A phenylalanine on one of the target's helices marks this binding site, with a lysine, a threonine and a pair of tyrosines nearby. The target is an ArnR1-like winged helix-turn-helix domain-containing protein from a Nitrososphaerota archaeon, possibly just one domain of it, and the starting design was a 72-residue minibinder. All structures and binding effects here were computed, so experiments might tell a different story.

Target sequence: MKYRGRMEIIAMILQTAAEGTTKTRIMYAAYLSFQQVNDYLEFLQENDLLQYENETGFYRVTEKGYTFLRISNELNDLTSFKNSVFNDTFGI

Starting binder: MSRTEEIIARVREDAEILIEFLILNPEFDIESKIQDFIDNAKDMFGDEINDEIEEVIEEQIERIRERIKEAR

A model of the two together, with the target as the first chain:
């Protein structure tokens, strides 16, 4: 399992949940264990990046979460250096 | 669709998603991901899991093992 920074994992989760999705889809799309996905979903909900919709069982990205994802994507573009070893070190 | 049938459909869908994941990502441990599948189902449905649903979960676990054995 290769190392991934927390920001990269959060971005993957928000991308997967952009139009609403289940915990199962998030867990596999972000390559997370059951414990990891629960920890990240709790963190993201506590920080208003993600919300749980009881009616559907879906997680949906909040307005703050969309802003975070946009900024994260822009930062990733600015730091997308040709040396992939450097990118892995930053965990972007 | 009854609640039991709805849960069974979700369990079957989740199992197919896991099968696809394990086929595409052979470095992941099959039994570890099966335990994640079980834990996730119990977390999502809790006390709504009855004997019929448990039977389907067990069937899907064996299906996952069989499908991955054939693929690897």
């Amino acid at each position: 399992m290769k190392y991934r920074g927390r920001m990269e994992i959060i971005a993957m989760i928000l991308q997967t949940a952009a139009e609403g999705t289940t915990k199962t889809r998030i867990m596999y799309a972000a390559y997370l264990s059951f414990q990891q996905v629960n920890d990240y979903l709790e963190f993201l909900q506590e920080n208003d990046l993600l919300q749980y919709e009881n009616e559907t069982g879906f997680y949906r990205v909040t307005e703050k979460g969309y802003t975070f994802l946009r900024i994260s994507n822009e930062l990733n573009d600015l730091t997308s250096f040709k040396n992939s070893v450097f990118n892995d070190t930053f965990g972007i | 669709m009854s609640r039991t049938e709805e849960i069974i459909a979700r369990v079957r869908e989740d199992a197919e998603i896991l099968i696809e994941f394990l086929i595409l990502n052979p470095e992941f441990d099959i039994e570890s991901k099966i335990q994640d599948f079980i834990d996730n189902a119990k977390d999502m449905f809790g006390d709504e899991i009855n004997d019929e649903i448990e039977e389907v979960i067990e069937e899907q676990i064996e299906r996952i093992r069989e499908r991955i054995k054939e693929a690897r």

The binder's first helix lay against the target's Thr24, Arg25, Tyr28 and Tyr31. Its second helix brought Asp36, Asp39, Asn40 and Asp43 around that phenylalanine, the target's Phe34. Each mutant was made from the current lead, the best design so far, and compared with it.

## Mutant 1: D43E

The binder's Asp43 formed a salt bridge with the target's Lys23 and rested against Phe34. D43E, which keeps the charge but adds a methylene group, was predicted to impair binding. The mutant could not be placed reliably on the target, so its contacts offered no explanation. The starting design remained the current lead.

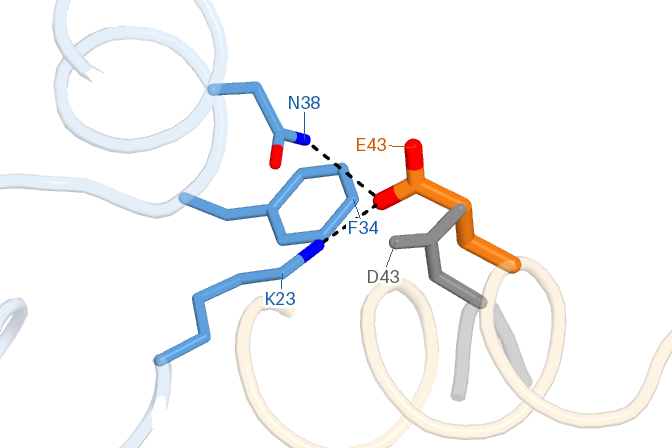
D43E near the target's Lys23, Phe34 and Asn38, with the old side chain in gray, the new one in orange and target residues in blue. Each close-up shows one of several predicted models, with close polar atoms joined by dashes; the discussion ignores those that don't recur across predictions.

## Mutant 2: N40H

Asn40 of the binder hydrogen-bonded to the target's Thr24 and touched Phe34. Exchanging its amide for an imidazole ring with N40H was predicted to impair binding severely. No dependable binding arrangement emerged. Histidine can also form hydrogen bonds, but its larger ring may have been hard to accommodate in this design.

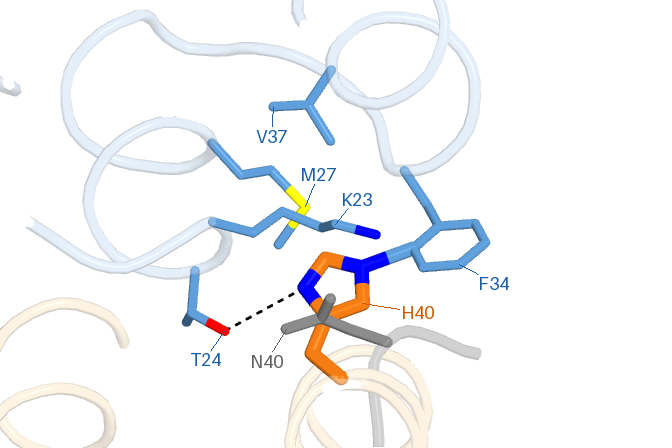
N40H with the target's Lys23, Thr24, Met27, Phe34 and Val37.

## Mutant 3: I17L/F28Q

In the binder's first helix, Ile17 lay against the target's Thr24, Arg25 and Tyr28, while the binder's loop residue Phe28 touched the target's Met1 and Tyr31. Together, I17L/F28Q were predicted to improve binding greatly, and this mutant became the current lead.

Leu17 kept the isoleucine's partners. The binder's Gln28 only grazed Tyr31, but its Asn25 now lay against that tyrosine and hydrogen-bonded to it. Leucine may have fitted the helix better, or removing the aromatic ring may have let the loop settle differently. This mutant alone could not separate the two effects.

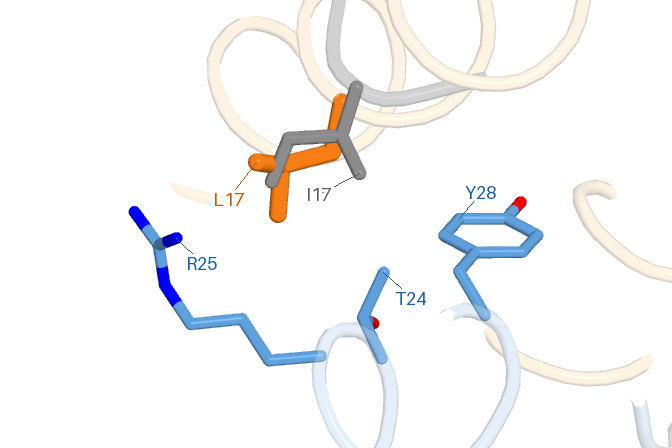
I17L beside the target's Thr24, Arg25 and Tyr28.

## Mutant 4: N40H

In the current lead, the binder's Asn40 hydrogen-bonded to both Lys23 and Thr24 of the target and still touched Phe34. Here N40H was predicted to impair binding sharply. His40 kept the Thr24 bond and the Phe34 contact, but met Lys23 without a hydrogen bond. Losing that bond may have contributed, though it could not explain mutant 2, whose parent also lacked it.

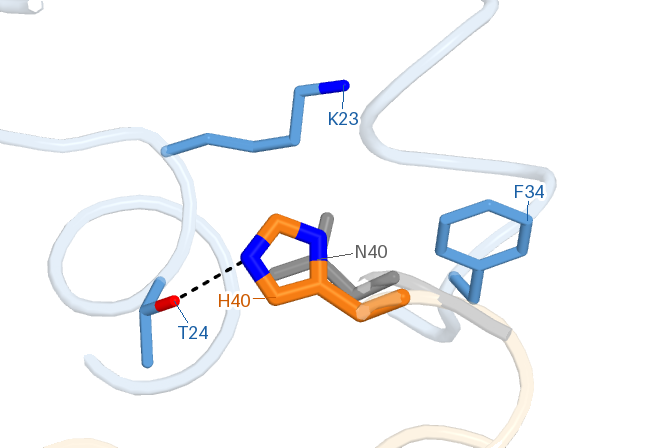
N40H among the target's Lys23, Thr24 and Phe34.

## Mutant 5: D43E

D43E lengthened the binder's Asp43, which still paired with the target's Lys23 and touched Phe34. The edit was predicted to impair binding and was dropped. Glu43 preserved both interactions and added a hydrogen bond to the target's Asn38, but the binder's Asn40 lost its bond to Lys23. The longer side chain may have disturbed the polar network around the lysine at a cost the new bond did not repay.

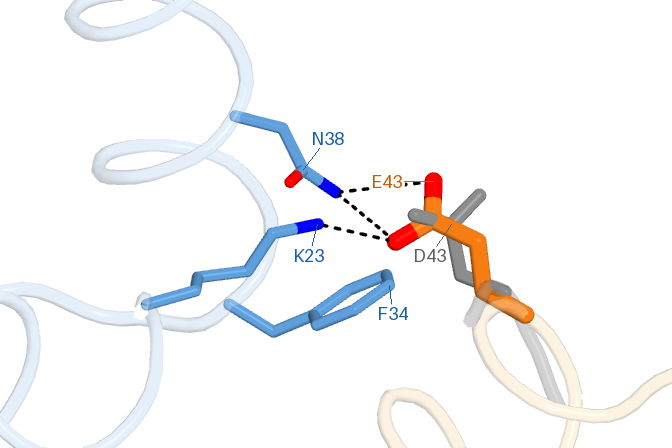
D43E with the target's Lys23, Phe34 and Asn38.

## Mutant 6: D43V

D43V replaced the same binder aspartate, the partner of the target's Lys23 and Phe34, with a small hydrophobic residue. A large impairment of binding was predicted, and the mutant's position on the target was uncertain. Valine cannot form a salt bridge and is poorly suited to helices, either of which could explain why it fared worse than glutamate.

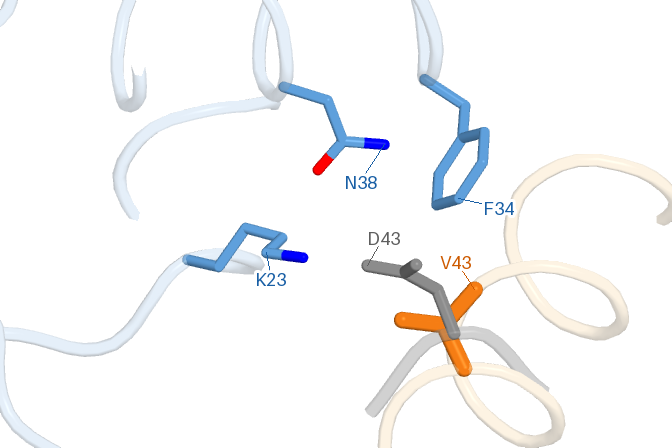
D43V near the target's Lys23, Phe34 and Asn38.

## Mutant 7: L17Y/N40I

The binder's Leu17 touched the target's Thr24, Arg25 and Tyr28, and its Asn40 bonded to Lys23 and Thr24 beside Phe34. L17Y/N40I was predicted to impair binding heavily, and it gave no trustworthy model of the complex. Tyrosine may have been too bulky, and an isoleucine side chain cannot hydrogen-bond, but neither edit could be blamed individually.

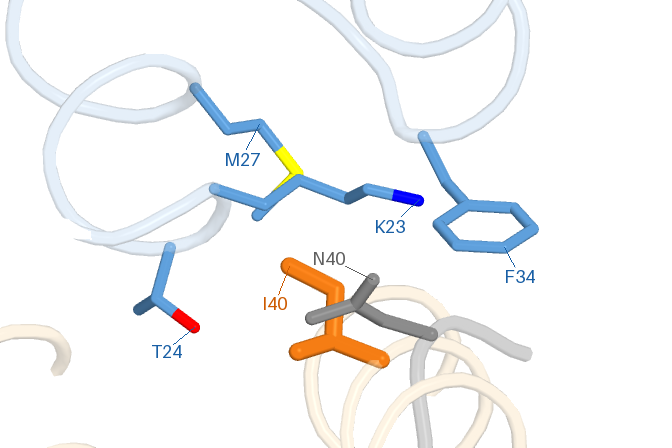
The N40I edit with the target's Lys23, Thr24, Met27 and Phe34.

## Mutant 8: D14E

Asp14, in the binder's first helix, sat against the target's Thr24 and hydrogen-bonded to it. D14E was predicted to improve binding and joined I17L/F28Q in the current lead. Glu14 made the same contacts, while the binder's Asn40 gave up its bond to Lys23. The contacts therefore did not explain the gain. Glutamate favors helices more than aspartate does, and its reach may have allowed a more relaxed bond to the threonine.

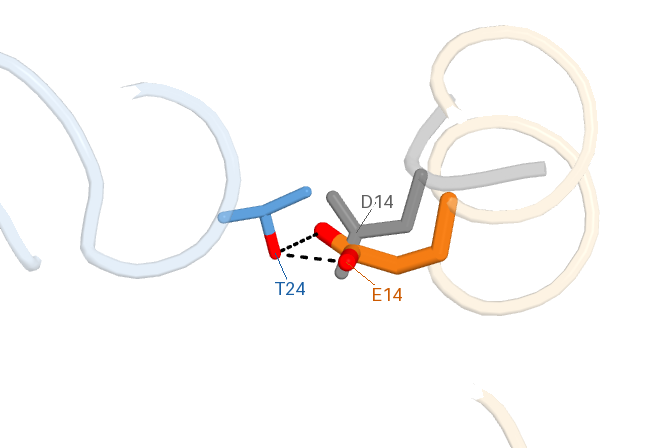
D14E beside the target's Thr24.

## Mutant 9: D43E

With Glu14 in place, the binder's Asp43 still engaged the target's Lys23 and Phe34. This time D43E was predicted to leave binding essentially unchanged, and the current lead kept its aspartate. Glu43 made the same contacts as in mutant 5, including the bond to the target's Asn38. Perhaps it cost less because the bond between the binder's Asn40 and Lys23 was already gone, although the starting design had lacked that bond too and had not tolerated the edit.

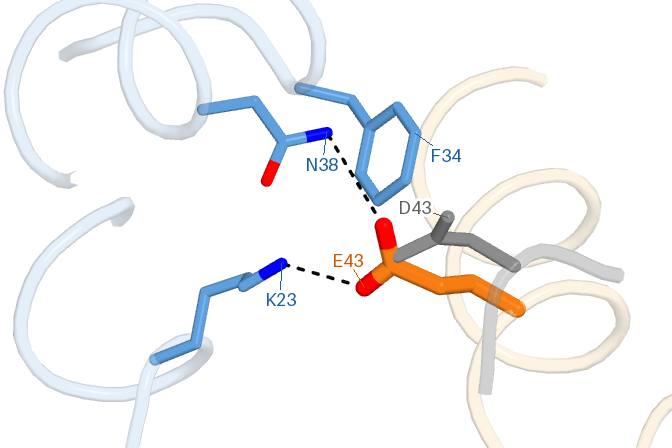
D43E alongside the target's Lys23, Phe34 and Asn38.

## Mutant 10: N40H

The binder's Asn40 now hydrogen-bonded only to the target's Thr24, while touching Phe34. In this background N40H was predicted to improve binding, and it was carried forward. His40 kept both interactions and also lay against Lys23, while the binder's Leu17 drew away from the target's Tyr28.

The histidine's contacts matched those in mutant 4, so they did not account for the reversal. The two parents differed only by D14E. Since binder positions 14 and 40 both bonded to Thr24, glutamate may have let the helices sit in a way that made room for the ring. An edit's predicted value can depend on the rest of the sequence.

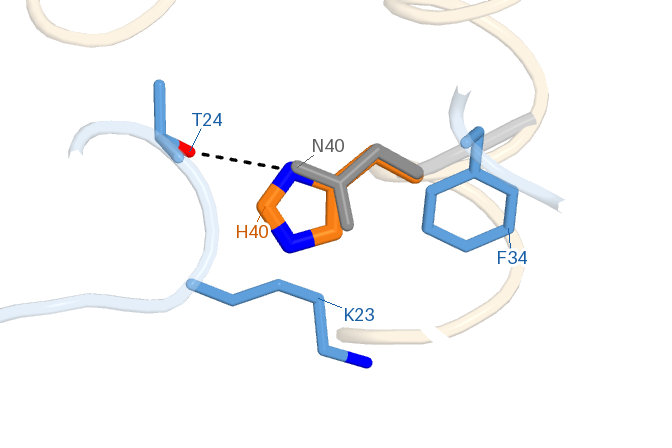
N40H with the target's Lys23, Thr24 and Phe34.

## Mutant 11: L17N

In the current lead, the binder's Leu17 touched just the target's Thr24. L17N, which puts a polar amide in a side chain of similar size, was predicted to impair binding drastically. The mutant found no convincing placement. Leucine may have provided a hydrophobic cover for the threonine, or supported the binder's own helix, in a way asparagine could not.

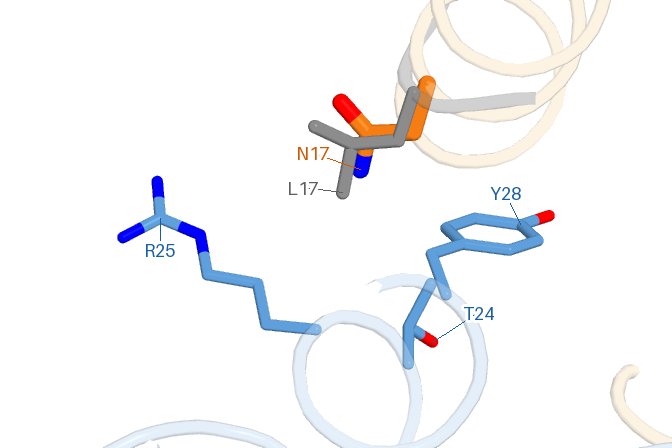
L17N near the target's Thr24, Arg25 and Tyr28.

## Mutant 12: E14A

E14A trimmed the binder's Glu14, which touched and hydrogen-bonded to the target's Thr24, down to a methyl group. The edit was predicted to impair binding strongly and left the modelled complex in doubt. Alanine is an excellent helix former, so the loss probably came from removing the carboxylate and its reach to the threonine.

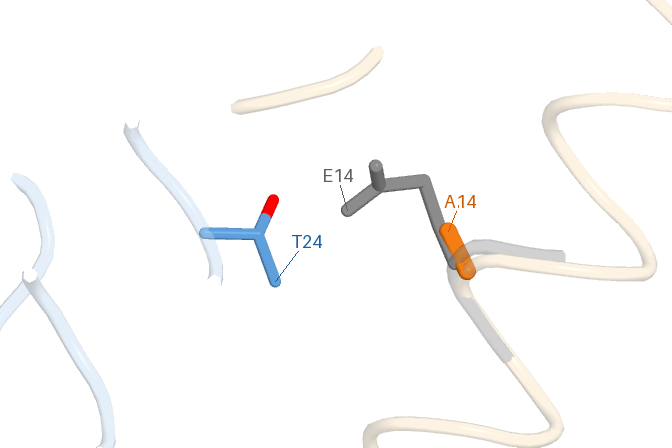
E14A beside the target's Thr24, with the mutant laid onto the earlier design's pose.

## Mutant 13: E14M/L18F

The binder's Glu14 bonded to the target's Thr24, and its Leu18 leaned on the target's Tyr28. For E14M/L18F, the prediction was a steep impairment of binding, with no reliable structure of the complex. Methionine lacks the carboxylate and phenylalanine might have crowded the tyrosine, but the pair did not show which mattered.

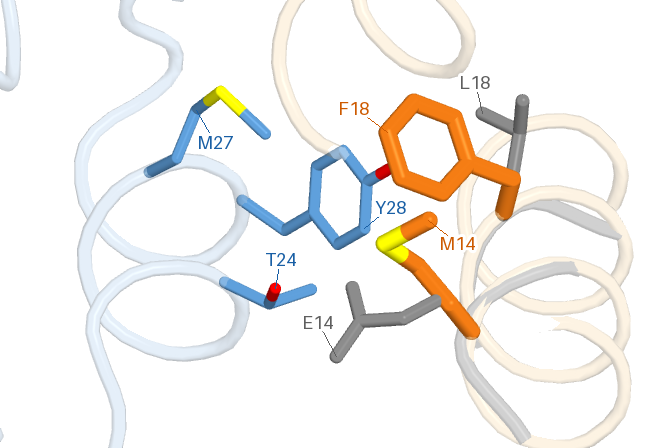
E14M/L18F near the target's Thr24, Met27 and Tyr28, with the mutant laid onto the earlier design's pose.

## Mutant 14: L17I

L17I restored the binder's original isoleucine in place of the leucine touching the target's Thr24. This reversion was predicted to impair binding greatly. Yet Ile17 reached the target's Arg25 and Tyr28 as well as Thr24, and the binder's His40 gained close contact with Thr24.

The broader contact did not explain the loss. Isoleucine branches next to the backbone, which may have strained the helix or its fit to the target. The result suggested that I17L had contributed to the gain in mutant 3, though the background had since changed.

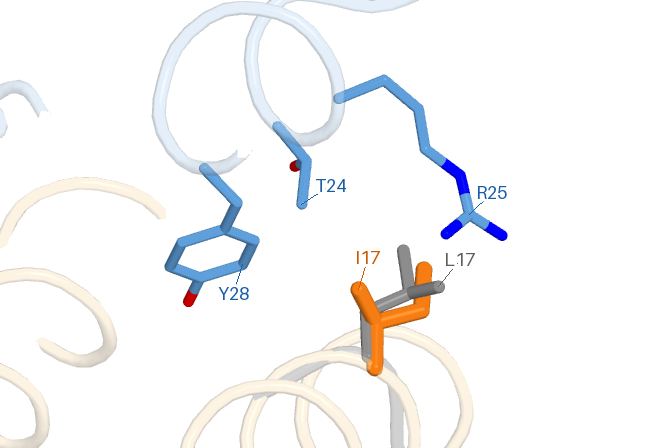
L17I against the target's Thr24, Arg25 and Tyr28.

## Mutant 15: E14M

On its own, E14M swapped the binder's glutamate, bonded to the target's Thr24, for an uncharged chain of similar length. It was predicted to impair binding severely, and its placement was unreliable. Together with E14A, this suggested that the carboxylate mattered and that length alone was not enough. E14M could also have accounted for the loss in mutant 13, leaving the effect of L18F unknown.

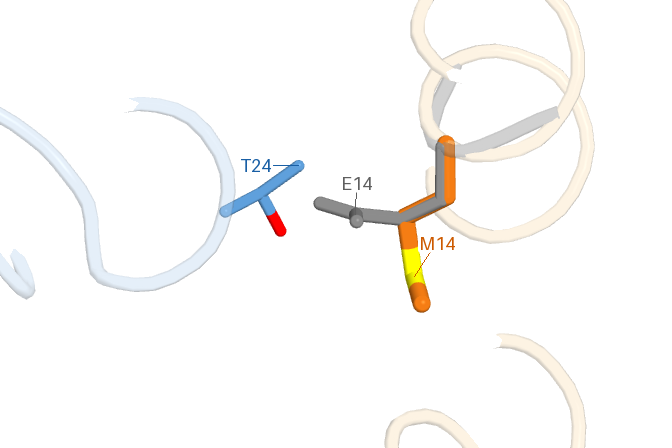
E14M beside the target's Thr24, with the mutant laid onto the earlier design's pose.

## Mutant 16: F21Q

The binder's Phe21 rested against the target's Tyr28 and Tyr31. Replacing it through F21Q was predicted to impair binding sharply, and no credible complex was obtained. A flexible, polar glutamine probably could not replace the broad nonpolar face that the ring offered to the tyrosines.

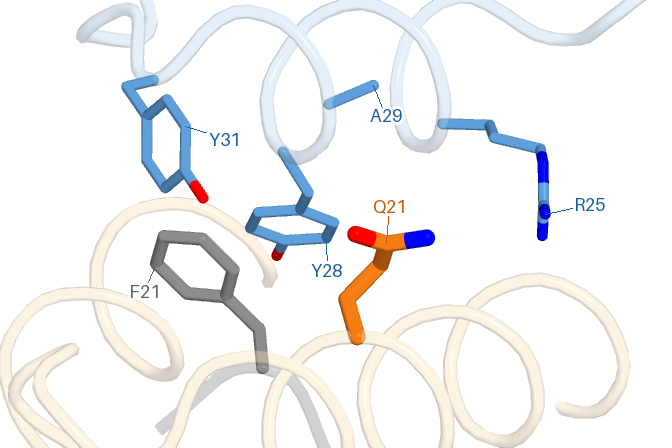
F21Q near the target's Arg25, Tyr28, Ala29 and Tyr31.

## What the predictions favor

The best design was mutant 10, carrying D14E/I17L/F28Q/N40H. It was predicted to bind far better than the starting design, and its interface was modelled with confidence.

Final binder: MSRTEEIIARVREEAELLIEFLILNPEQDIESKIQDFIDHAKDMFGDEINDEIEEVIEEQIERIRERIKEAR

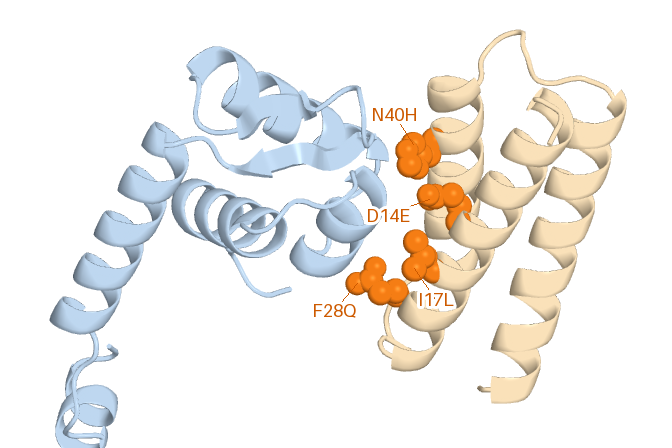
The final complex, with the target in pale blue, the binder in pale orange and side chains that differ from the start as orange spheres.

Around the target's Thr24, the predictions favor an acidic residue at binder position 14, preferably glutamate, and leucine at 17. Histidine is favored at 40, where it bonded to Thr24 and touched Lys23 and Phe34, but it helped only once Glu14 was present. For the target's Lys23, they favor a negative charge at binder position 43, where glutamate at best matched aspartate.

Against the target's Tyr28 and Tyr31, they favor keeping the binder's aromatic Phe21. The binder's Leu18 and Lys33 also met Tyr28, its Asn25 bonded to Tyr31, and its Asp36 and Asp39 flanked Phe34, but none of these was tested alone, nor was its Gln28.

The predictions argue against alanine or methionine at binder position 14, asparagine or isoleucine at 17, glutamine at 21 and valine at 43. Above all, they favor preserving the polar bonds to the target's Thr24 and Lys23 and the aromatic contact with its tyrosines, since extra contacts alone did not ensure better predicted binding.